Client: The target is a phospholipase from Brevundimonas.

Target sequence: MAKTIRIAAFGAAMLLAAPAFAQDGATADLVRCRATADDAARLACYDAAVTAFETARAQGEVVVLSRSEVAETQRRSFGFDLNVLNPFNGDDRPVELESLDGTLARARQAGGKWTVVLQDGSTWKQLDNATPYFRTAAGTPVHIRRATLGSYLMTIGGAAPLRVRRENP

Starting antibody Fv: VH: EVQLLESGGGLVQPGGSLRLSCAASGFTFSSYTMAWVRQAPGKGLEWVSLLRVEGGKTYYADSVKGRFTISRDNSKNTLFLQMNRLRVEDTAVYFCVRERKDKDLVFDLWGRGTLVTVSS VL: DIQMTQSPSTLSASVGDRVTMTCRASQTIATFLAWYQQKPGKAPKLLIYQASYLQSGIPSRFSGSGSGTEFTLTISSLQPDDVATYYCQQLAEGITFGLGTKVEIK

In silico complex, binder last:
């Protein structure tokens, strides 16, 4: 039961709920907030925009990665089926790497098959019976390309290609 | 004994659908990449689709992409091919096949095939 | 796309003959090639993988050779059981089969 309350307040309209943010501009409202002349109103604008951004992140609607983090994620996932390892699997994800350049850390042969470890720590095992000749010295250039159907071809030091699979470390 | 046995073929009109099944026995089905290869009557072999073990990644020939769906049920040792919006040129014997070694793309086990006929 | 051309399309020979057939790729496929045998009314059977390696259980009269763009399947002494169509398959860029070589006894 509310009794008589007399409030002479102005600016009640400025306390309305923050407008819905545009999808493309998850951060666009932060930039818009800079145009607000009043310091207190600008602070409130920023606080609302940051809260909306953090909510979108928590709900998985926004993923924030630096350029180097994207590149690292692409390298770490290269050689695996992306549905298992890539959290960005969807319509708007960056184009997957078609190839990767690296350098040899070590290579060992057992039973006529190579096991190749690159300087980035990835391990690749030969699946075919190719017998290419190449240098096993650390630092030898290695190129791996995605072939169709989820297979991979590795070339070490310009030698004939090997069909390989990526092993778990 | 190691074998693959296809079923579900038959006569269907253009625009219709069929679902093929392939029962696997005598090997650890869940450990192998599986595929479908077809052969039109009196013609050569054409790869249709492939389903990787890891991650369930699927691949399709351009001629069937968007119309066919490959899937598997490891608890039943069964591979499937759902074929929608069938065309006369899809008429073929469909073979279920097993990849010999992971990612080597060579098929060492073939089923008998099941005939799919698409005609008005 | 890699095109695979097999020749001849049909080959007739006598029992005991040495038989050769070729498979040619439109671009290099290194040794990423397999050979299959298909008898009438049957499924294909793997004969050769990696251009030259004999699949387990295949008679030693079958052999494969070649690399790059030209490959040969040889039957050293043709037997009646070898009447079939032979397909090559490239596996360097996706999967493409040749149109086959039909082998007959004359």
């Amino acid at each position: 039961m509310a009794k008589t309350i007399r409030i002479a307040a102005f600016g009640a309209a400025m306390l309305l709920a923050a407008p819905a943010f545009a999808q493309d501009g998850a951060t666009a409202d932060l930039v818009r907030c800079r145009a607000t002349a009043d310091d207190a109103a600008r602070l409130a604008c920023y606080d609302a925009a940051v809260t909306a951004f953090e909510t979108a992140r928590a709900q998985g609607e926004v993923v924030v990665l630096s350029r180097s983090e994207v590149a690292e994620t692409q390298r770490r996932s290269f050689g695996f089926d992306l549905n298992v390892l890539n959290p960005f699997n969807g319509d708007d994800r960056p184009v997957e790497l078609e190839s990767l350049d690296g350098t040899l850390a070590r290579a060992r042969q057992a039973g006529g098959k190579w096991t190749v470890v690159l300087q980035d720590g990835s391990t690749w095992k030969q699946l075919d019976n190719a017998t290419p000749y190449f240098r096993t010295a650390a630092g030898t250039p290695v190129h791996i390309r995605r072939a169709t159907l989820g297979s991979y071809l590795m070339t070490i030091g310009g030698a004939a290609p090997l069909r390989v699979r990526r092993e778990n470390p | 004994e190691v074998q693959l046995l296809e079923s579900g073929g038959g006569l269907v009109q253009p625009g219709g659908s069929l679902r093929l099944s392939c029962a696997a026995s005598g090997f650890t089905f869940s450990s192998y990449t599986m595929a479908w290869v077809r052969q039109a009557p009196g013609k050569g072999l054409e790869w249709v689709s492939l389903l990787r073990v890891e991650g369930g990644k699927t691949y399709y020939a351009d001629s069937v992409k968007g119309r066919f769906t490959i899937s598997r049920d490891n608890s039943k040792n069964t591979l499937f091919l759902q074929m929608n919006r069938l065309r006369v040129e899809d008429t073929a014997v469909y073979f279920c096949v097993r990849e010999r070694k992971d990612k080597d793309l060579v098929f060492d086990l073939w089923g008998r095939g099941t005939l799919v006929t698409v005609s008005s | 796309d890699i095109q695979m051309t097999q020749s001849p399309s049909t080959l007739s020979a006598s029992v005991g003959d040495r038989v050769t057939m070729t498979c040619r790729a439109s671009q290099t496929i290194a040794t990423f090639l397999a050979w299959y045998q298909q008898k009438p009314g049957k499924a294909p059977k793997l004969l050769i993988y990696q251009a030259s390696y004999l699949q387990s259980g295949i008679p030693s009269r079958f052999s494969g050779s070649g690399s790059g763009t030209e490959f040969t399947l040889t039957i050293s002494s043709l037997q009646p059981d070898d009447v079939a169509t032979y397909y090559c398959q490239q596996l360097a860029e996706g999967i493409t089969f040749g149109l086959g070589t039909k082998v007959e006894i004359k």

Consultant: Structures and binding outcomes alike are predictions from modeled complexes, not measurements.

Client: With each chain numbered sequentially, is there any binding penalty from heavy-chain E54N + Y59Q + light-chain L91Q?

Consultant: Yes, a predicted penalty. In the starting design, our baseline, heavy-chain Y59 rests against target L149 and G150 and hydrogen-bonds to the G150 backbone. Heavy-chain E54 grazes target D81, and the light-chain L91 backbone bonds to target R163. The variant has no reliable pose, so its new contacts are unknown.

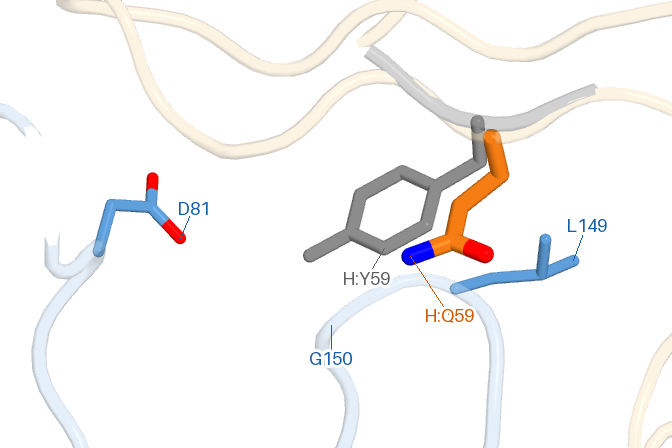
Heavy-chain Y59Q overlaid on the baseline pose, with the old side chain gray, the new one orange and target D81, L149 and G150 blue. Only one of the repeated predictions is pictured each time, with dashes for its possible hydrogen bonds; the text follows the consensus of the predictions, so the two can differ.

Client: Gain, loss or no change from light-chain Q50W + L91E?

Consultant: A predicted loss. Light-chain Q50 lies against target N129, where tryptophan may be too bulky, while L91E adds a charge. With the variant's placement uncertain, either could be responsible.

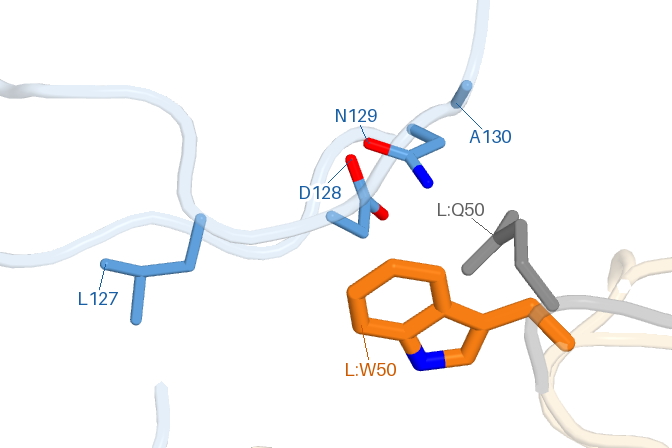
Light-chain Q50W with target L127, D128, N129 and A130.

Client: What's the binding outcome of heavy-chain K57L + light-chain E93Q?

Consultant: A predicted reduction. Heavy-chain K57 touches target D81, and light-chain E93 forms a salt bridge with target R145. Both changes remove a complementary charge, a plausible cause, though no dependable pose confirms it.

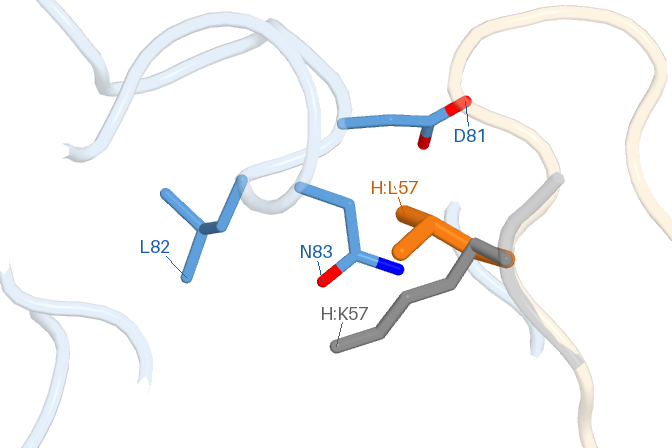
Heavy-chain K57L overlaid on the baseline pose, with target D81, L82 and N83.

Client: Where does heavy-chain E54R + D102W stand relative to the baseline?

Consultant: Behind it in predicted binding. Heavy-chain E54 only brushes target D81, as heavy-chain D102 does target L127 and R165. Those faint contacts explain little, and the new ones are unresolved. Losing two acids near an arginine-rich surface may matter.

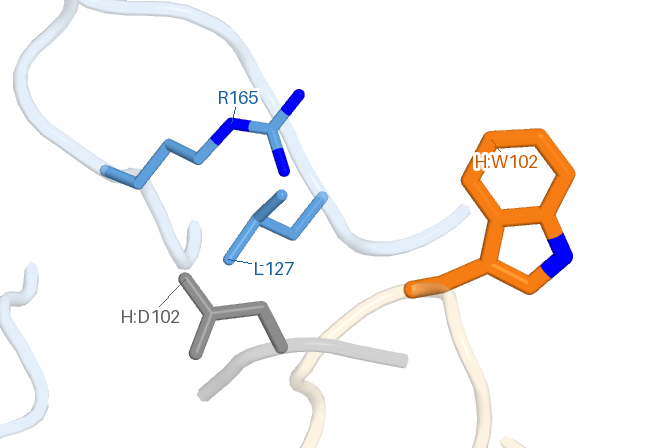
Heavy-chain D102W overlaid on the baseline pose, with target L127 and R165.

Client: Any penalty from heavy-chain Y59Q + light-chain F32Y?

Consultant: Yes, binding is expected to weaken. Light-chain F32 nestles among target D128, L153, P161 and R163, perhaps leaving little room for a hydroxyl. But the heavy-chain Y59 ring goes too, and there is no trustworthy pose to help separate the effects.

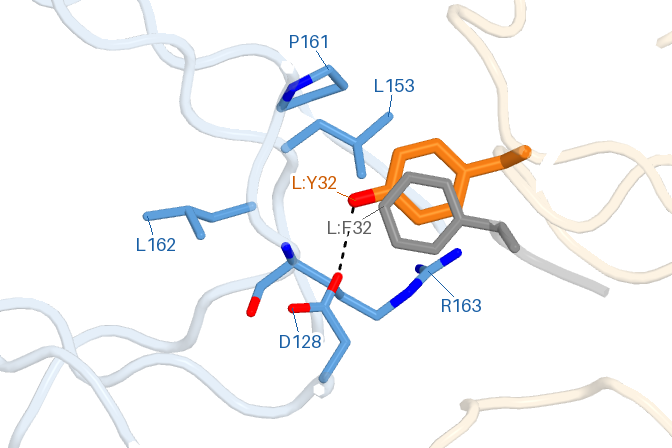
Light-chain F32Y with target D128, L153, P161 and R163.

Client: Gain, loss or no change from heavy-chain Y59R + D104E?

Consultant: A computed loss. Heavy-chain D104 skims target R163, while Y59R replaces the ring against target L149 with a flexible, charged chain. That may suit a leucine neighbor poorly, but the new geometry is uncertain.

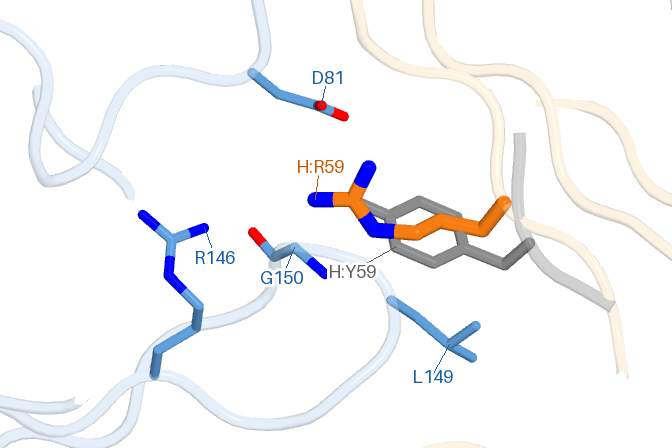
Heavy-chain Y59R with target D81, R146, L149 and G150.

Client: What's the outcome of heavy-chain K57N + light-chain A30F?

Consultant: No meaningful shift in predicted binding. Heavy-chain N57 keeps the contact with target D81 and adds hydrogen bonds to it and to target N83. Light-chain F30 meets target P161, as alanine does. Extra hydrogen bonds need not help, since they replace bonds to water. Neither change is kept.

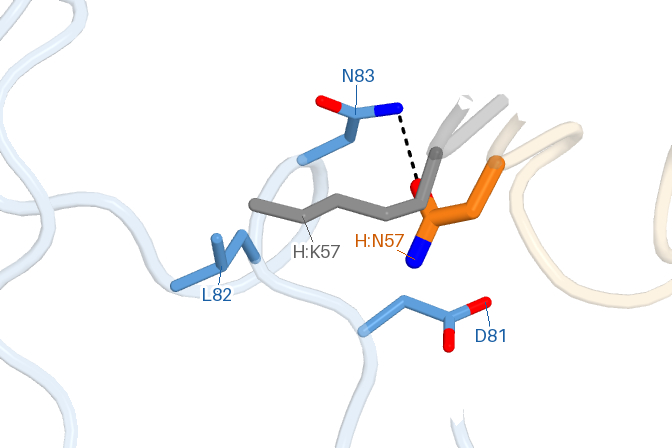
Heavy-chain K57N with target D81, L82 and N83.

Client: Where does heavy-chain Y59I + light-chain G94N stand?

Consultant: Behind the baseline, by prediction. Isoleucine cannot reproduce tyrosine's hydrogen bond to target G150. Light-chain G94 bonds through its backbone to target T148, possibly in a conformation that favors glycine. The variant cannot be placed reliably enough to check.

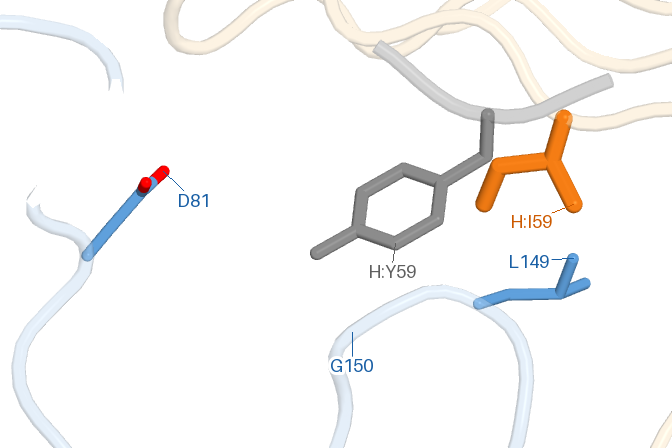
Heavy-chain Y59I with target D81, L149 and G150.

Client: Any penalty from heavy-chain Y59W + L105Y + light-chain F32S?

Consultant: Yes, a modeled penalty. Heavy-chain Y59 and L105 both touch target L149, which larger side chains might crowd. Serine also removes the light-chain ring lying against target L153 and P161. No clear pose emerges to test either explanation.

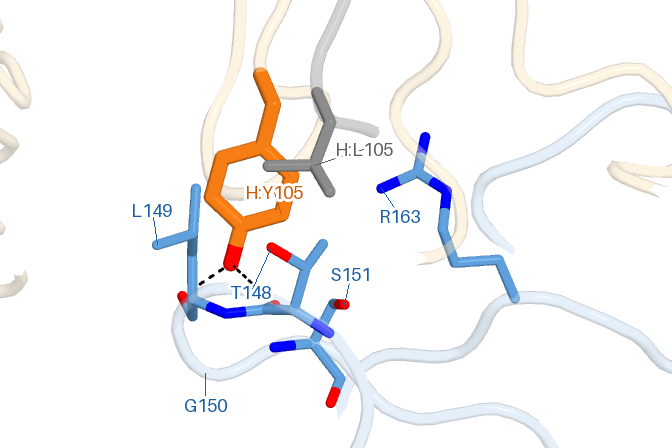
Heavy-chain L105Y with target T148, L149, G150, S151 and R163.

Client: Gain, loss or no change from heavy-chain Y59W + light-chain G94S + I95R?

Consultant: A predicted loss. Light-chain I95 and heavy-chain Y59 help surround target L149, beside the light-chain G94 bond to target T148. The new arrangement is unclear, but arginine would plausibly disturb that hydrophobic cluster.

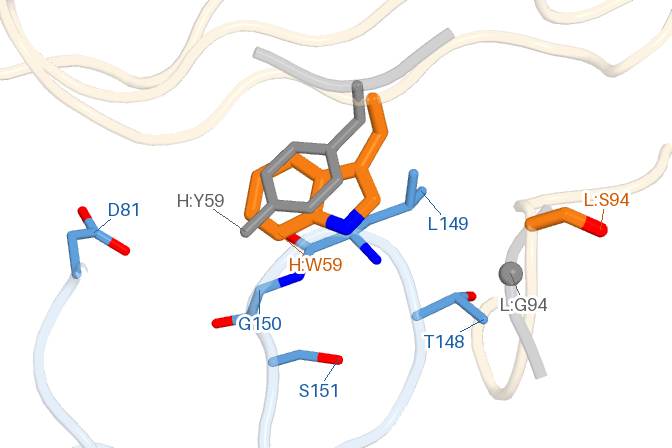
Heavy-chain Y59W + light-chain G94S overlaid on the baseline pose, with target T148, L149 and G150.

Client: What's the outcome of heavy-chain G55N + light-chain L91N?

Consultant: A large predicted improvement, making this the new baseline. Heavy-chain G55 hardly reaches target D81, N83 and V84, whereas asparagine supplies a side chain that hydrogen-bonds to D81. Light-chain N91 keeps the backbone bond to target R163.

Elsewhere, heavy-chain R52 gains a bond to target S151, light-chain Q50 bonds to the target N129 backbone, and light-chain E93 meets target A147. Heavy-chain Y59 loses its hold on target G150. The interface seems to resettle, and neither change can take sole credit.

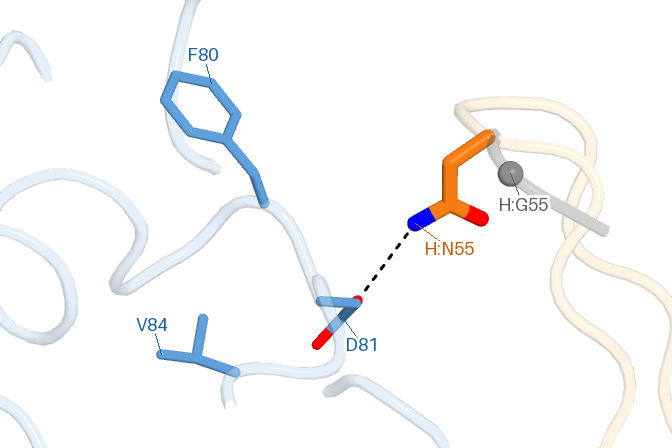
Heavy-chain G55N with target F80, D81 and V84.

Client: Where does heavy-chain K103N + D104Q + light-chain A92L stand against that baseline?

Consultant: Ahead in predicted binding, and all three carry forward. Heavy-chain K103 sits near target K113, positive against positive. Asparagine removes that likely repulsion and hydrogen-bonds to target N129. Light-chain A92 makes only glancing contacts, while leucine reaches hydrophobic target L153 and bonds through its backbone to target R163.

Heavy-chain D104Q gives up salt bridges with target R163 and R165 and a bond to target S151, instead resting against target L127 and R163. Bonds from heavy-chain R52 to target S151 and light-chain E93 to target T148 also go, while heavy-chain Y59 touches target G150 again. Better fit apparently outweighs the losses.

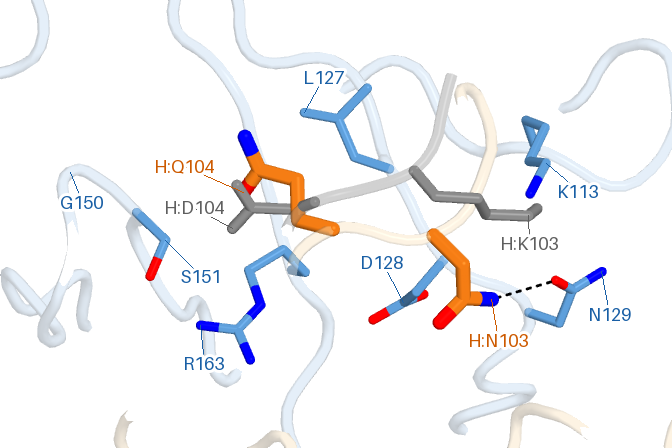
Heavy-chain K103N + D104Q with target K113, L127, N129, S151 and R163.

Client: Any penalty from heavy-chain Y59I + light-chain E93Y?

Consultant: Yes, a large predicted penalty. This step removes both the ring against target L149 and G150 and the salt bridge to target R145, and no credible pose remains. It fits earlier losses involving these positions without isolating either.

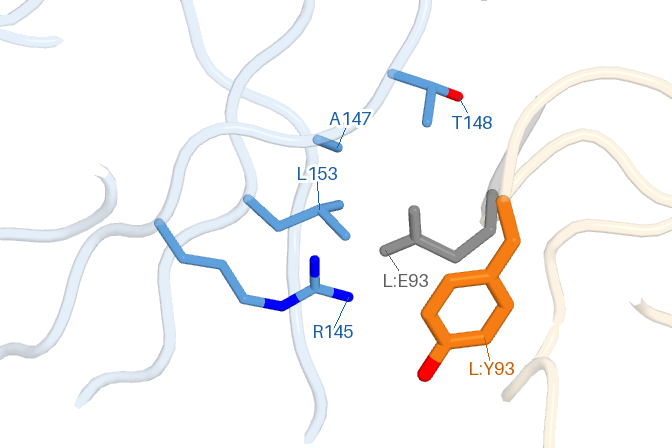
Light-chain E93Y overlaid on the baseline pose, with target R145, A147, T148 and L153.

Client: Gain, loss or no change from heavy-chain N55K + L105R?

Consultant: Essentially no predicted change, so the baseline stays. Heavy-chain K55 loses asparagine's bond to target D81. Heavy-chain R105 preserves leucine's contact with target L149 and adds a bond to its backbone. Meanwhile, heavy-chain R52 trades its own bond to that backbone for a salt bridge with target D81. These exchanges may cancel out.

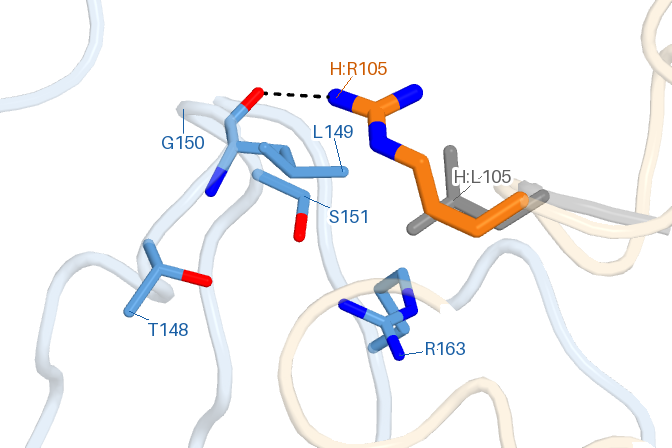
Heavy-chain L105R with target T148, L149, G150, S151 and R163.

Client: What's the outcome of heavy-chain E54D + R100M?

Consultant: A predicted improvement, and both are kept. In this baseline, heavy-chain E54 forms a salt bridge with target R165; the shorter aspartate retains it and also nestles against that arginine. Neither residue at heavy-chain 100 makes lasting contact with the target, so any effect there is probably indirect.

Heavy-chain D102 gains a backbone bond to target K113, light-chain Y49 meets target N129, and heavy-chain R52 shifts its hydrogen bond from the backbone of target L149 to that of G150.

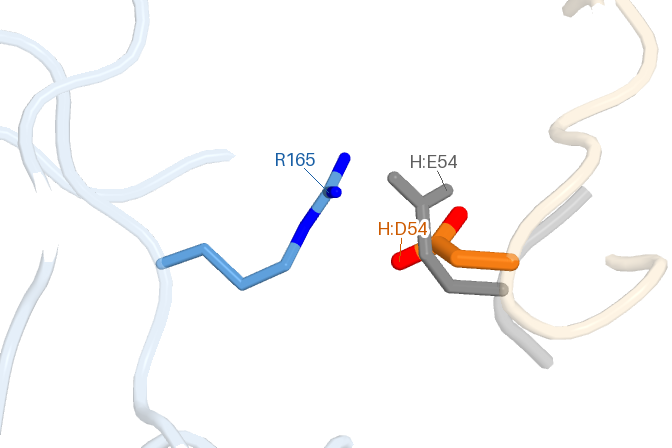
Heavy-chain E54D with target R165.

Client: Which design is best overall?

Consultant: The one with heavy-chain E54D + G55N + R100M + K103N + D104Q and light-chain L91N + A92L. It is predicted to bind far better than the start, with a confidently modeled interface.

Its sequence: VH: EVQLLESGGGLVQPGGSLRLSCAASGFTFSSYTMAWVRQAPGKGLEWVSLLRVDNGKTYYADSVKGRFTISRDNSKNTLFLQMNRLRVEDTAVYFCVREMKDNQLVFDLWGRGTLVTVSS VL: DIQMTQSPSTLSASVGDRVTMTCRASQTIATFLAWYQQKPGKAPKLLIYQASYLQSGIPSRFSGSGSGTEFTLTISSLQPDDVATYYCQQNLEGITFGLGTKVEIK

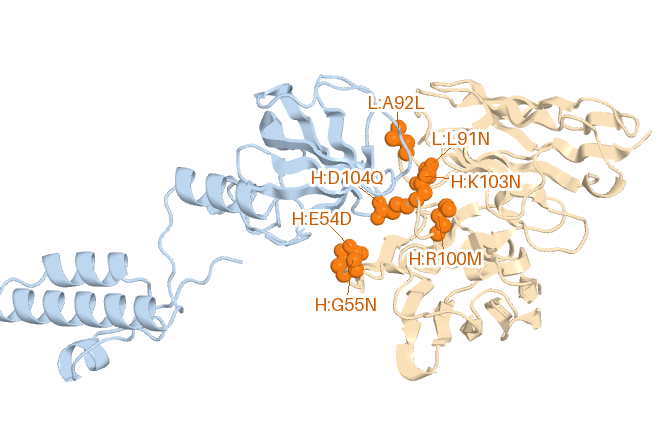
The whole final complex, with the target pale blue, the binder pale orange and side chains that differ from the start as orange spheres.

Client: What does this target want from a binder?

Consultant: The predictions favor a hydrophobic cradle for target L149, built from heavy-chain W47, Y59 and L105 and light-chain I95. Nearby, they favor an aromatic at light-chain 32 against target P161 and leucine at light-chain 92 against target L153.

Acids at light-chain 93 and heavy-chain 54 pair with target R145 and R165, respectively. The light-chain backbone holds target R163 through positions 91 and 92, and target T148 through G94. Neutral amides suit heavy-chain 55, 103 and 104 and light-chain 91, with heavy-chain N103 joining light-chain Q50 and Y53 in hydrogen-bonding to target N129.

The predictions argue against replacing heavy-chain Y59 or light-chain E93, since every step doing so loses ground, and suggest avoiding positive charge beside target K113. Light-chain F32, G94 and I95 also look safer left alone, though they only ever change alongside heavy-chain Y59. Because every step combines changes, each single-position preference remains an inference.